Mutating a minibinder against a Kiloniella CHASE4 protein

The target is a CHASE4 domain-containing protein from Kiloniella, and its sequence here may cover just one domain.

Target sequence: METENKFSLKNLTPALLLIFFSSIYLGYMYFRPAESVQQLAVLFSPEHTFQENIEALDTLDARLVRIGYWDNLLIVDFGKEIPVSDIQLPSALLLLDAIATGSCFFTKT

Starting minibinder: EPHRYRFEVEVPIGSSVEIVFRDDDGSSVRFIGVNLTSGNLFIFVEYTDKNGDVLYFSEYYPVSGAVSVTVDVEVDDDNELEVEYTVRQ

All structures and binding outcomes here are computer predictions, not measurements.

In the first round, were the binder to take on L to G at position 36, the predicted result would be a loss of binding. L36, on the binder's third strand, rests against I54, E55 and D58 on a target helix. Glycine has no side chain to cover that surface, which probably explains why the variant finds no reliable placement. The starting design remains the template.

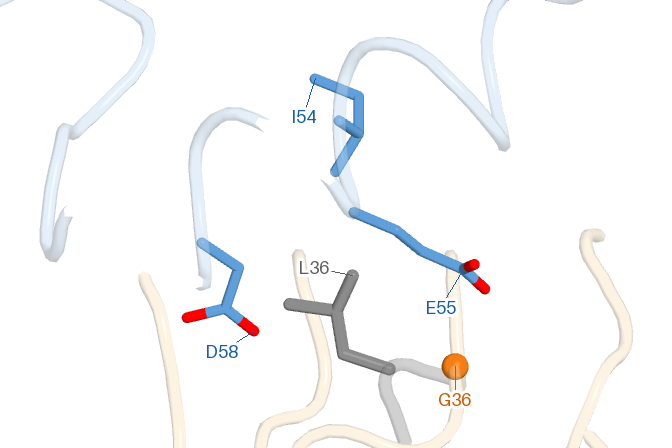
L to G at position 36 beside target I54, E55 and D58, with the old side chain gray, the new one orange and target residues blue. Each close-up shows one of several predicted models, with close polar atoms joined by dashes; the description keeps to bonds found in a majority of the models.

If S to Y at position 15, R to N at 30 and E to D at 46 are made together, binding is likely to be far poorer. In the template, R30 forms a salt bridge with the target's D71, while S15 and E46 only graze its Q51 and I67, respectively. Neutral asparagine cannot keep that charge pairing, but the variant's placement is uncertain and no single mutation can be blamed. All are dropped.

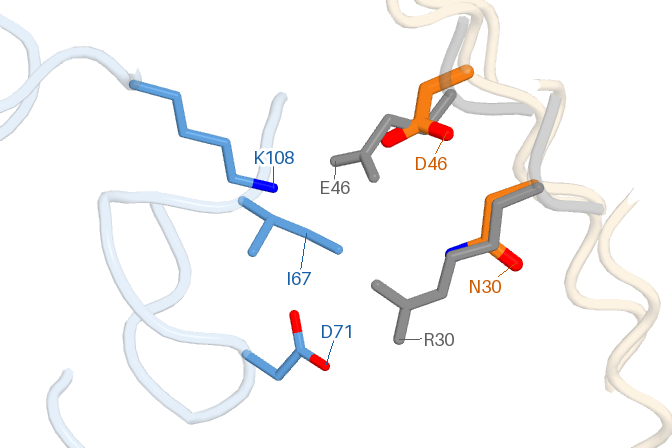
E to D at position 46 and R to N at 30, laid onto the template's pose near target I67, D71 and K108.

In this binder, Y to S at position 60 is predicted to reduce binding. Y60, on the fifth strand, lies against the target's R63 and hydrogen-bonds to the backbone of its L64. Serine holds neither contact, and the binder's loop residue T37 also lets go of target E55, so the tyrosine may steady more than its own patch. Y60 stays.

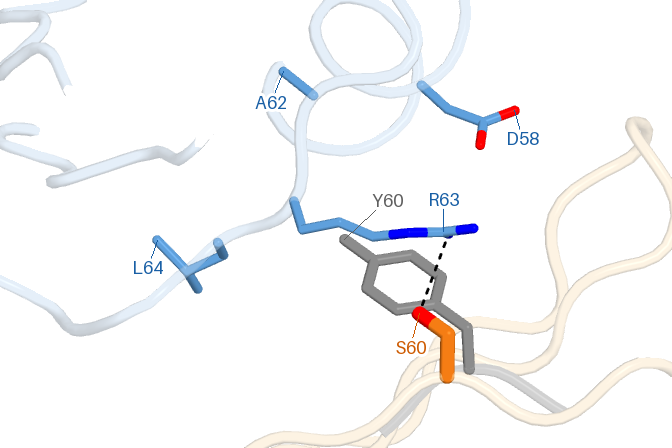
Y to S at position 60, with target D58, A62, R63 and L64.

For Y to A at position 56, the prediction is binding about level with the template. Y56, also on the fifth strand, leans on the target's R66 and hydrogen-bonds to the backbone of its I67, whereas alanine merely brushes target V65. The contacts do not explain why this loss costs so little. The template is unchanged.

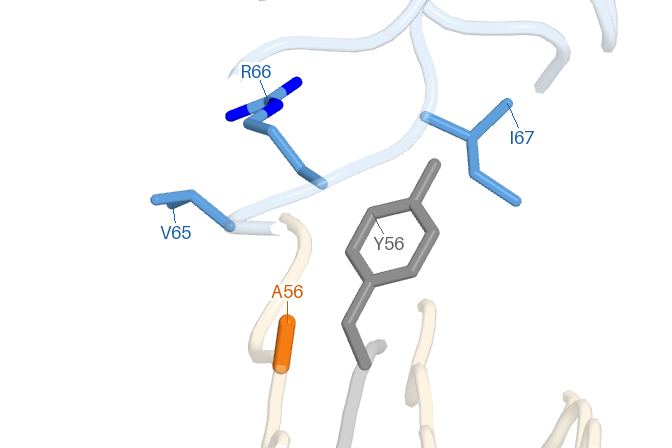
Y to A at position 56, with target V65, R66 and I67.

The next mutation, S to V at position 58, likely favors complex formation. Serine's hydrogen bond to the backbone of target L64 gives way to nonpolar contact with the same residue. A hydrophobic side chain may suit this stretch of target strand better, and valine is also comfortable in a strand such as the binder's fifth. V58 enters the template.

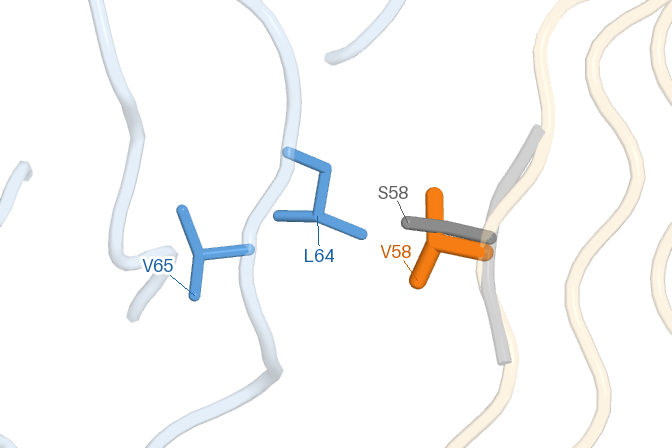
S to V at position 58, with target L64 and V65.

Were the binder to take on F to L at position 42, the computed result would be an improvement in binding. F42, on the fourth strand, touches the target's F50, I54 and L64. Leucine keeps F50 and I54, and the binder's V34 now reaches F50 too. The smaller side chain may let its neighbors settle closer to the target helix. L42 is carried forward.

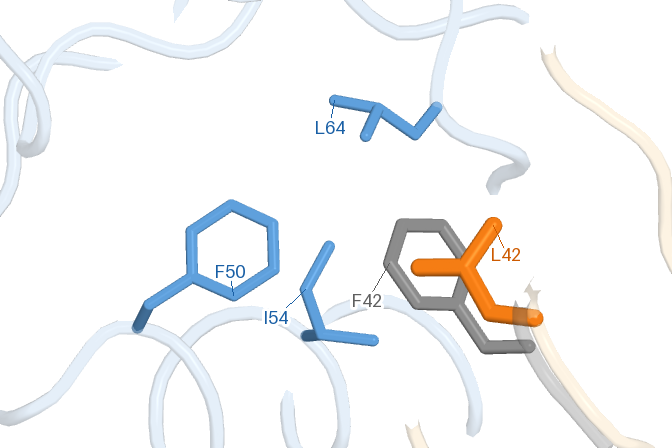
F to L at position 42, with target F50, I54 and L64.

If L to F at position 42, E to Y at 46 and V to L at 54 are combined, binding is likely to be comparable. F42 regains target L64, Y46 skims target D71 instead of I67, and L54 touches target K108 as valine does. Around the target's Q51, the binder gains contacts from E18, I32 and V34 but loses hydrogen bonds from G14 and S16. Its R30 salt bridge also goes. These shifts may offset one another, so leucine's advantage at 42 could depend on context. The template stays.

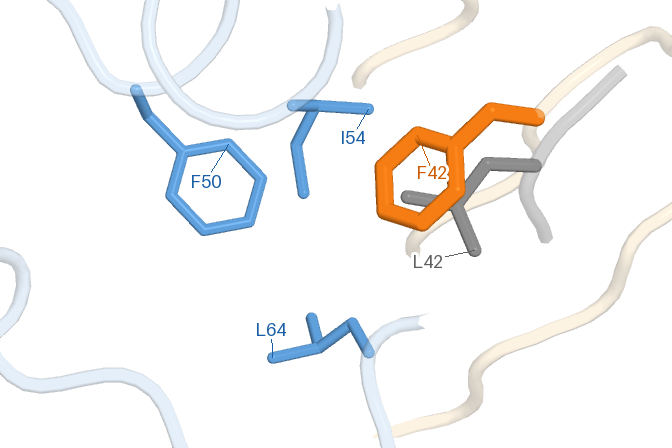
L to F at position 42, with target F50, I54 and L64.

In this binder, I to F at position 32, L to G at 36 and L to F at 42 are together predicted to reduce binding sharply. In the template, all three meet the target helix, I32 at F50, L36 around I54, and L42 at F50 and I54. The variant cannot be placed with confidence. Glycine at 36 is already unfavorable alone, and the added rings may crowd F50, though their share is unknown. None is kept.

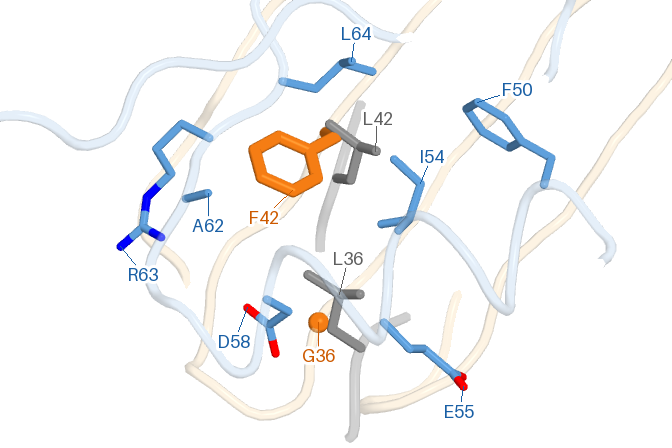
L to F at position 42 and L to G at 36, with target residues including F50, I54, E55, D58 and L64.

For D to G at position 53, the prediction is binding far weaker than the template's. D53, on the fifth strand, has only a glancing contact with target T109. With glycine that contact goes, the binder shifts on the target, and its V54 leaves target K108. Such small contacts hardly explain the drop, but glycine's flexibility may unsettle the strand. D53 stays.

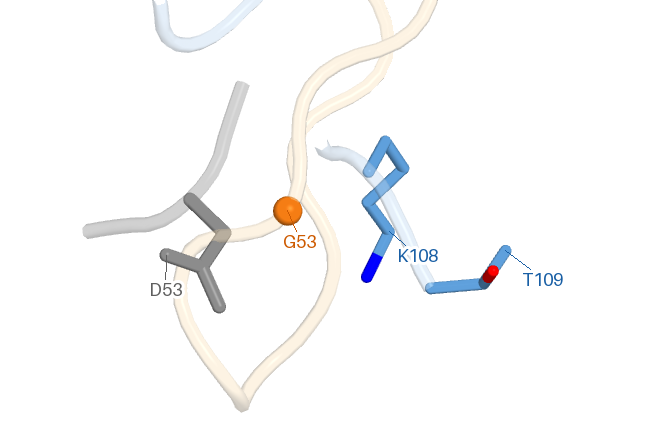
D to G at position 53, with target K108 and T109.

Changing Y to E at position 60 likely disfavors complex formation strongly. The tyrosine's hold on target R63 and L64 is lost, and the new negative charge sits near the target's D58. The binder's S16 and V54 also lose their contacts. Serine and glutamate both remove the ring, and charge repulsion plausibly adds to the cost here. The template keeps Y60.

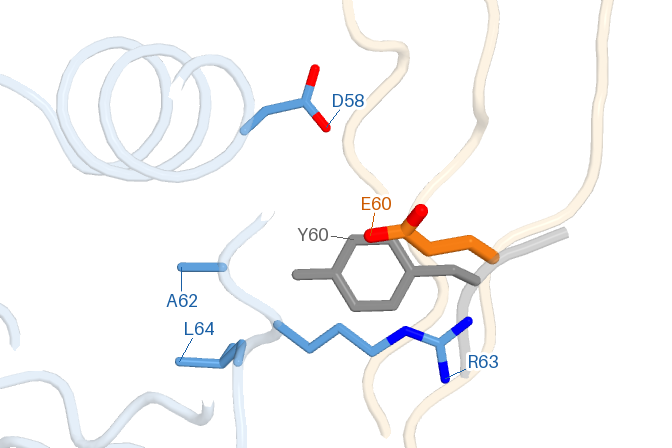
Y to E at position 60, with target D58, A62, R63 and L64.

Were the binder to take on D to E at position 53, the expected result would be essentially no change in binding. Like glycine, glutamate loses target T109, and the binder's V54 again leaves target K108. Those contacts therefore seem dispensable, and what matters may be the negative charge or a backbone less flexible than glycine's. The mutation is not adopted.

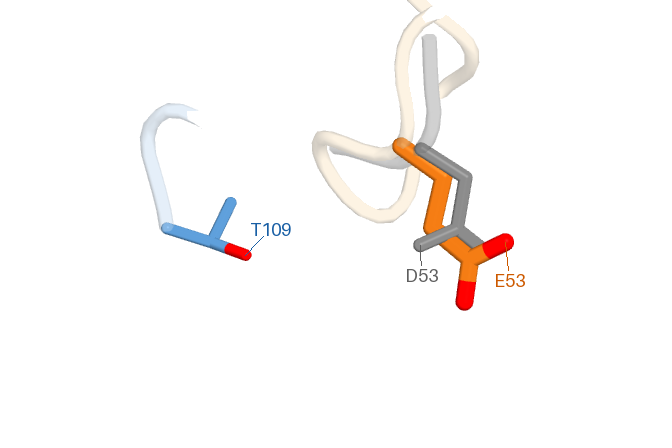
D to E at position 53, with target T109.

If V to P at position 58 is made, binding is likely to be comparable. Proline lies against the target's V65 instead of L64, and the binder's V54 loses target K108. Proline often disrupts strands, but here it seems to serve like valine as a compact nonpolar contact. The template retains V58.

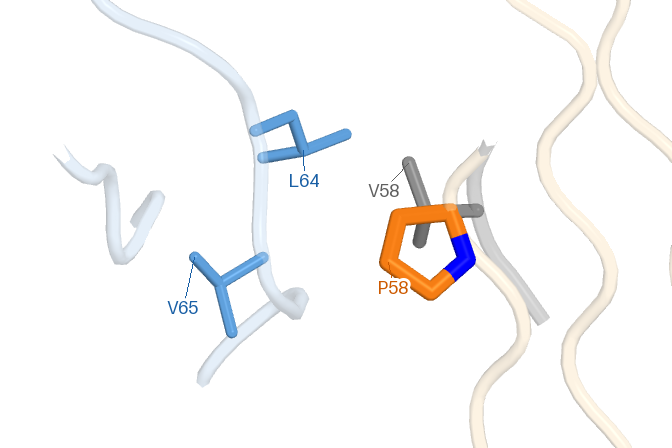
V to P at position 58, with target L64 and V65.

In this binder, S to T at position 16, N to K at 40 and V to P at 58 are together predicted to boost binding. T16, on the second strand, keeps serine's hydrogen bond to target Q51 and adds a backbone one, while the binder's G14 loses its own. On the fourth strand, K40 forms a salt bridge with target D58, where asparagine has no lasting contact. P58 again meets target V65, L42 reaches target L64, and V54 leaves target K108. Since proline alone makes little difference, the gain may come from T16, K40 or the combination. All three enter the template.

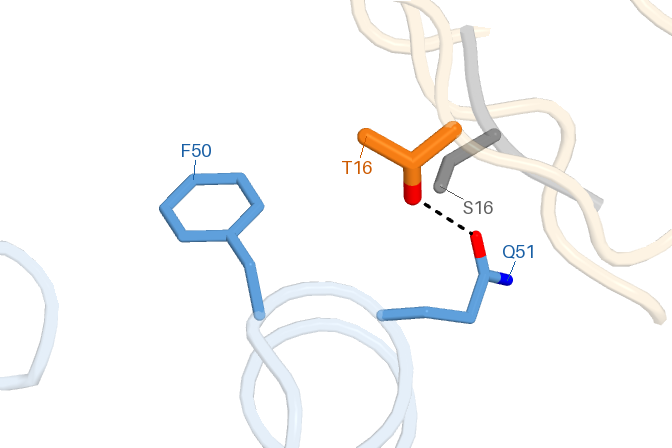
S to T at position 16, with target F50 and Q51.

For I to R at position 13, the prediction is binding about equal to the template's. Neither side chain at this loop position makes a stable contact with the target, which probably explains why such different chemistry is tolerated. I13 stays.

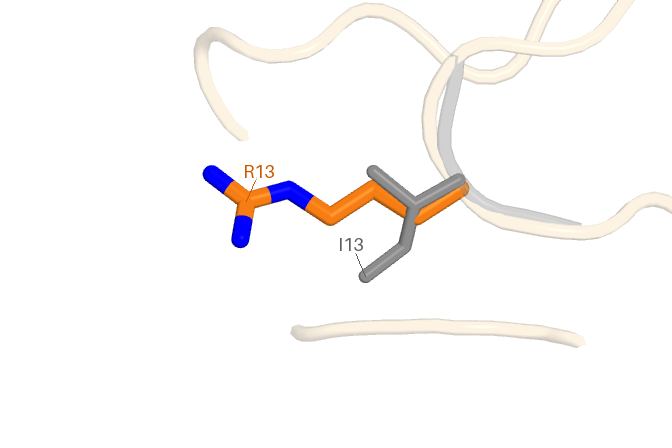
I to R at position 13, with no target residue near enough to be drawn.

Changing E to D at position 59 likely leaves complex formation unaffected. On the fifth strand, glutamate has no persistent target contact, and aspartate just grazes the target's R63. The charge is conserved and no salt bridge forms, so little seems to change. The template keeps E59.

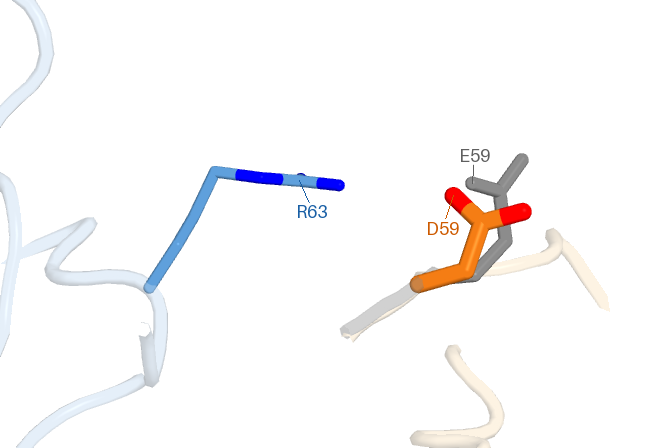
E to D at position 59, with target R63.

Were the binder to take on V to F at position 34, N to Q at 35 and F to W at 44, the predicted result would be a large loss of binding. F34 adds target Q51 to valine's contacts with F50 and I54, while Q35 remains peripheral, near target E55. W44 gives up phenylalanine's contacts with target L64, R66 and I67 and meets F50 instead. The binder also loses I32's contact with F50, T16's backbone bond and R30's salt bridge. The larger rings may crowd F50, though no mutation is tested alone. All are dropped.

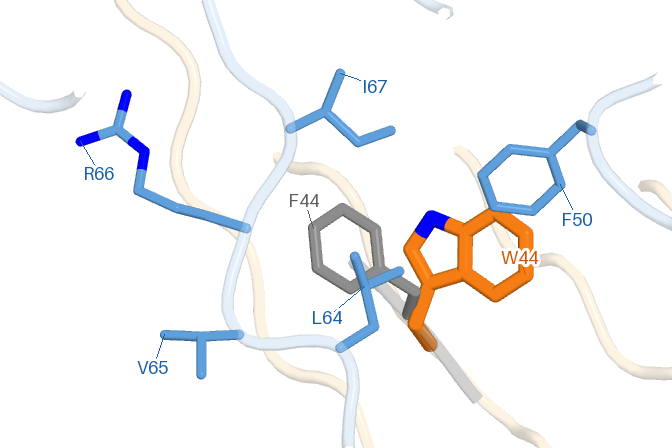
F to W at position 44, with target F50, L64, V65, R66 and I67.

If R to M at position 30, F to M at 44 and E to K at 46 are made together, binding is likely to be poorer. R30 pairs with the target's D71, despite lying near its positive K108, and E46 pairs with K108 itself. Neither replacement holds the target. M44 keeps target L64 and I67 but loses R66, while the binder's K40 and Y56 gain some packing. The lost salt bridges are a plausible cause, but cannot be separated from the lost ring. The template stands.

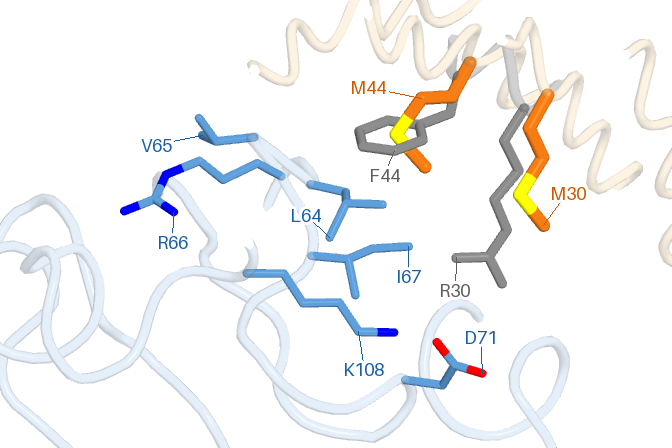
F to M at position 44 and R to M at 30, with target L64, V65, R66, I67, D71 and K108.

The best design overall comes from round 13. It carries T16, K40, L42 and P58, has a confidently modelled interface, and is predicted to bind far better than the start.

Final sequence: EPHRYRFEVEVPIGSTVEIVFRDDDGSSVRFIGVNLTSGKLLIFVEYTDKNGDVLYFPEYYPVSGAVSVTVDVEVDDDNELEVEYTVRQ

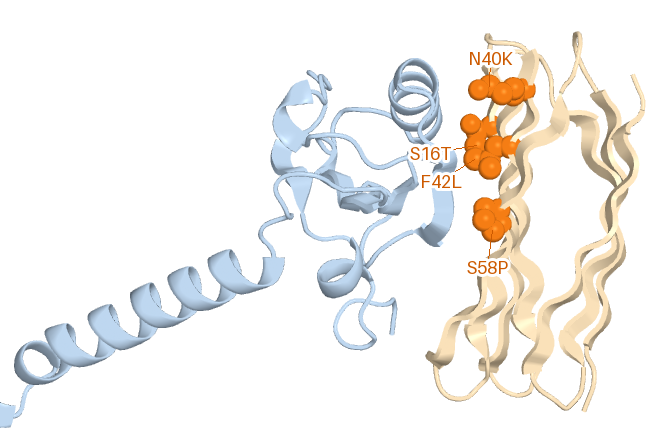
The final complex, with the target pale blue, the binder pale orange and side chains that differ from the start as orange spheres.

For this target, the predictions favor a hydrophobic face built from binder I32, V34, L36 and L42, covering F50 and I54 on the target helix and reaching its L64. Along the target strand from R63 to I67, they favor tyrosine at binder position 60, a compact nonpolar residue at 58 and, less certainly, phenylalanine at 44. Y56 touches this strand too but appears replaceable.

Around that core, the favored design places hydrogen-bonding T16, T37 and S38 against target Q51, E55 and D58, respectively. It pairs binder K40 with target D58, R30 with D71, and E46 with K108, although none of these polar contacts is tested alone.

The predictions argue against glycine at binder positions 36 and 53, and against serine or especially glutamate at 60. With less certainty, since these mutations come in groups, they also discourage larger rings at 32, 34 and 44 and giving up the charge pairs at 30 and 46.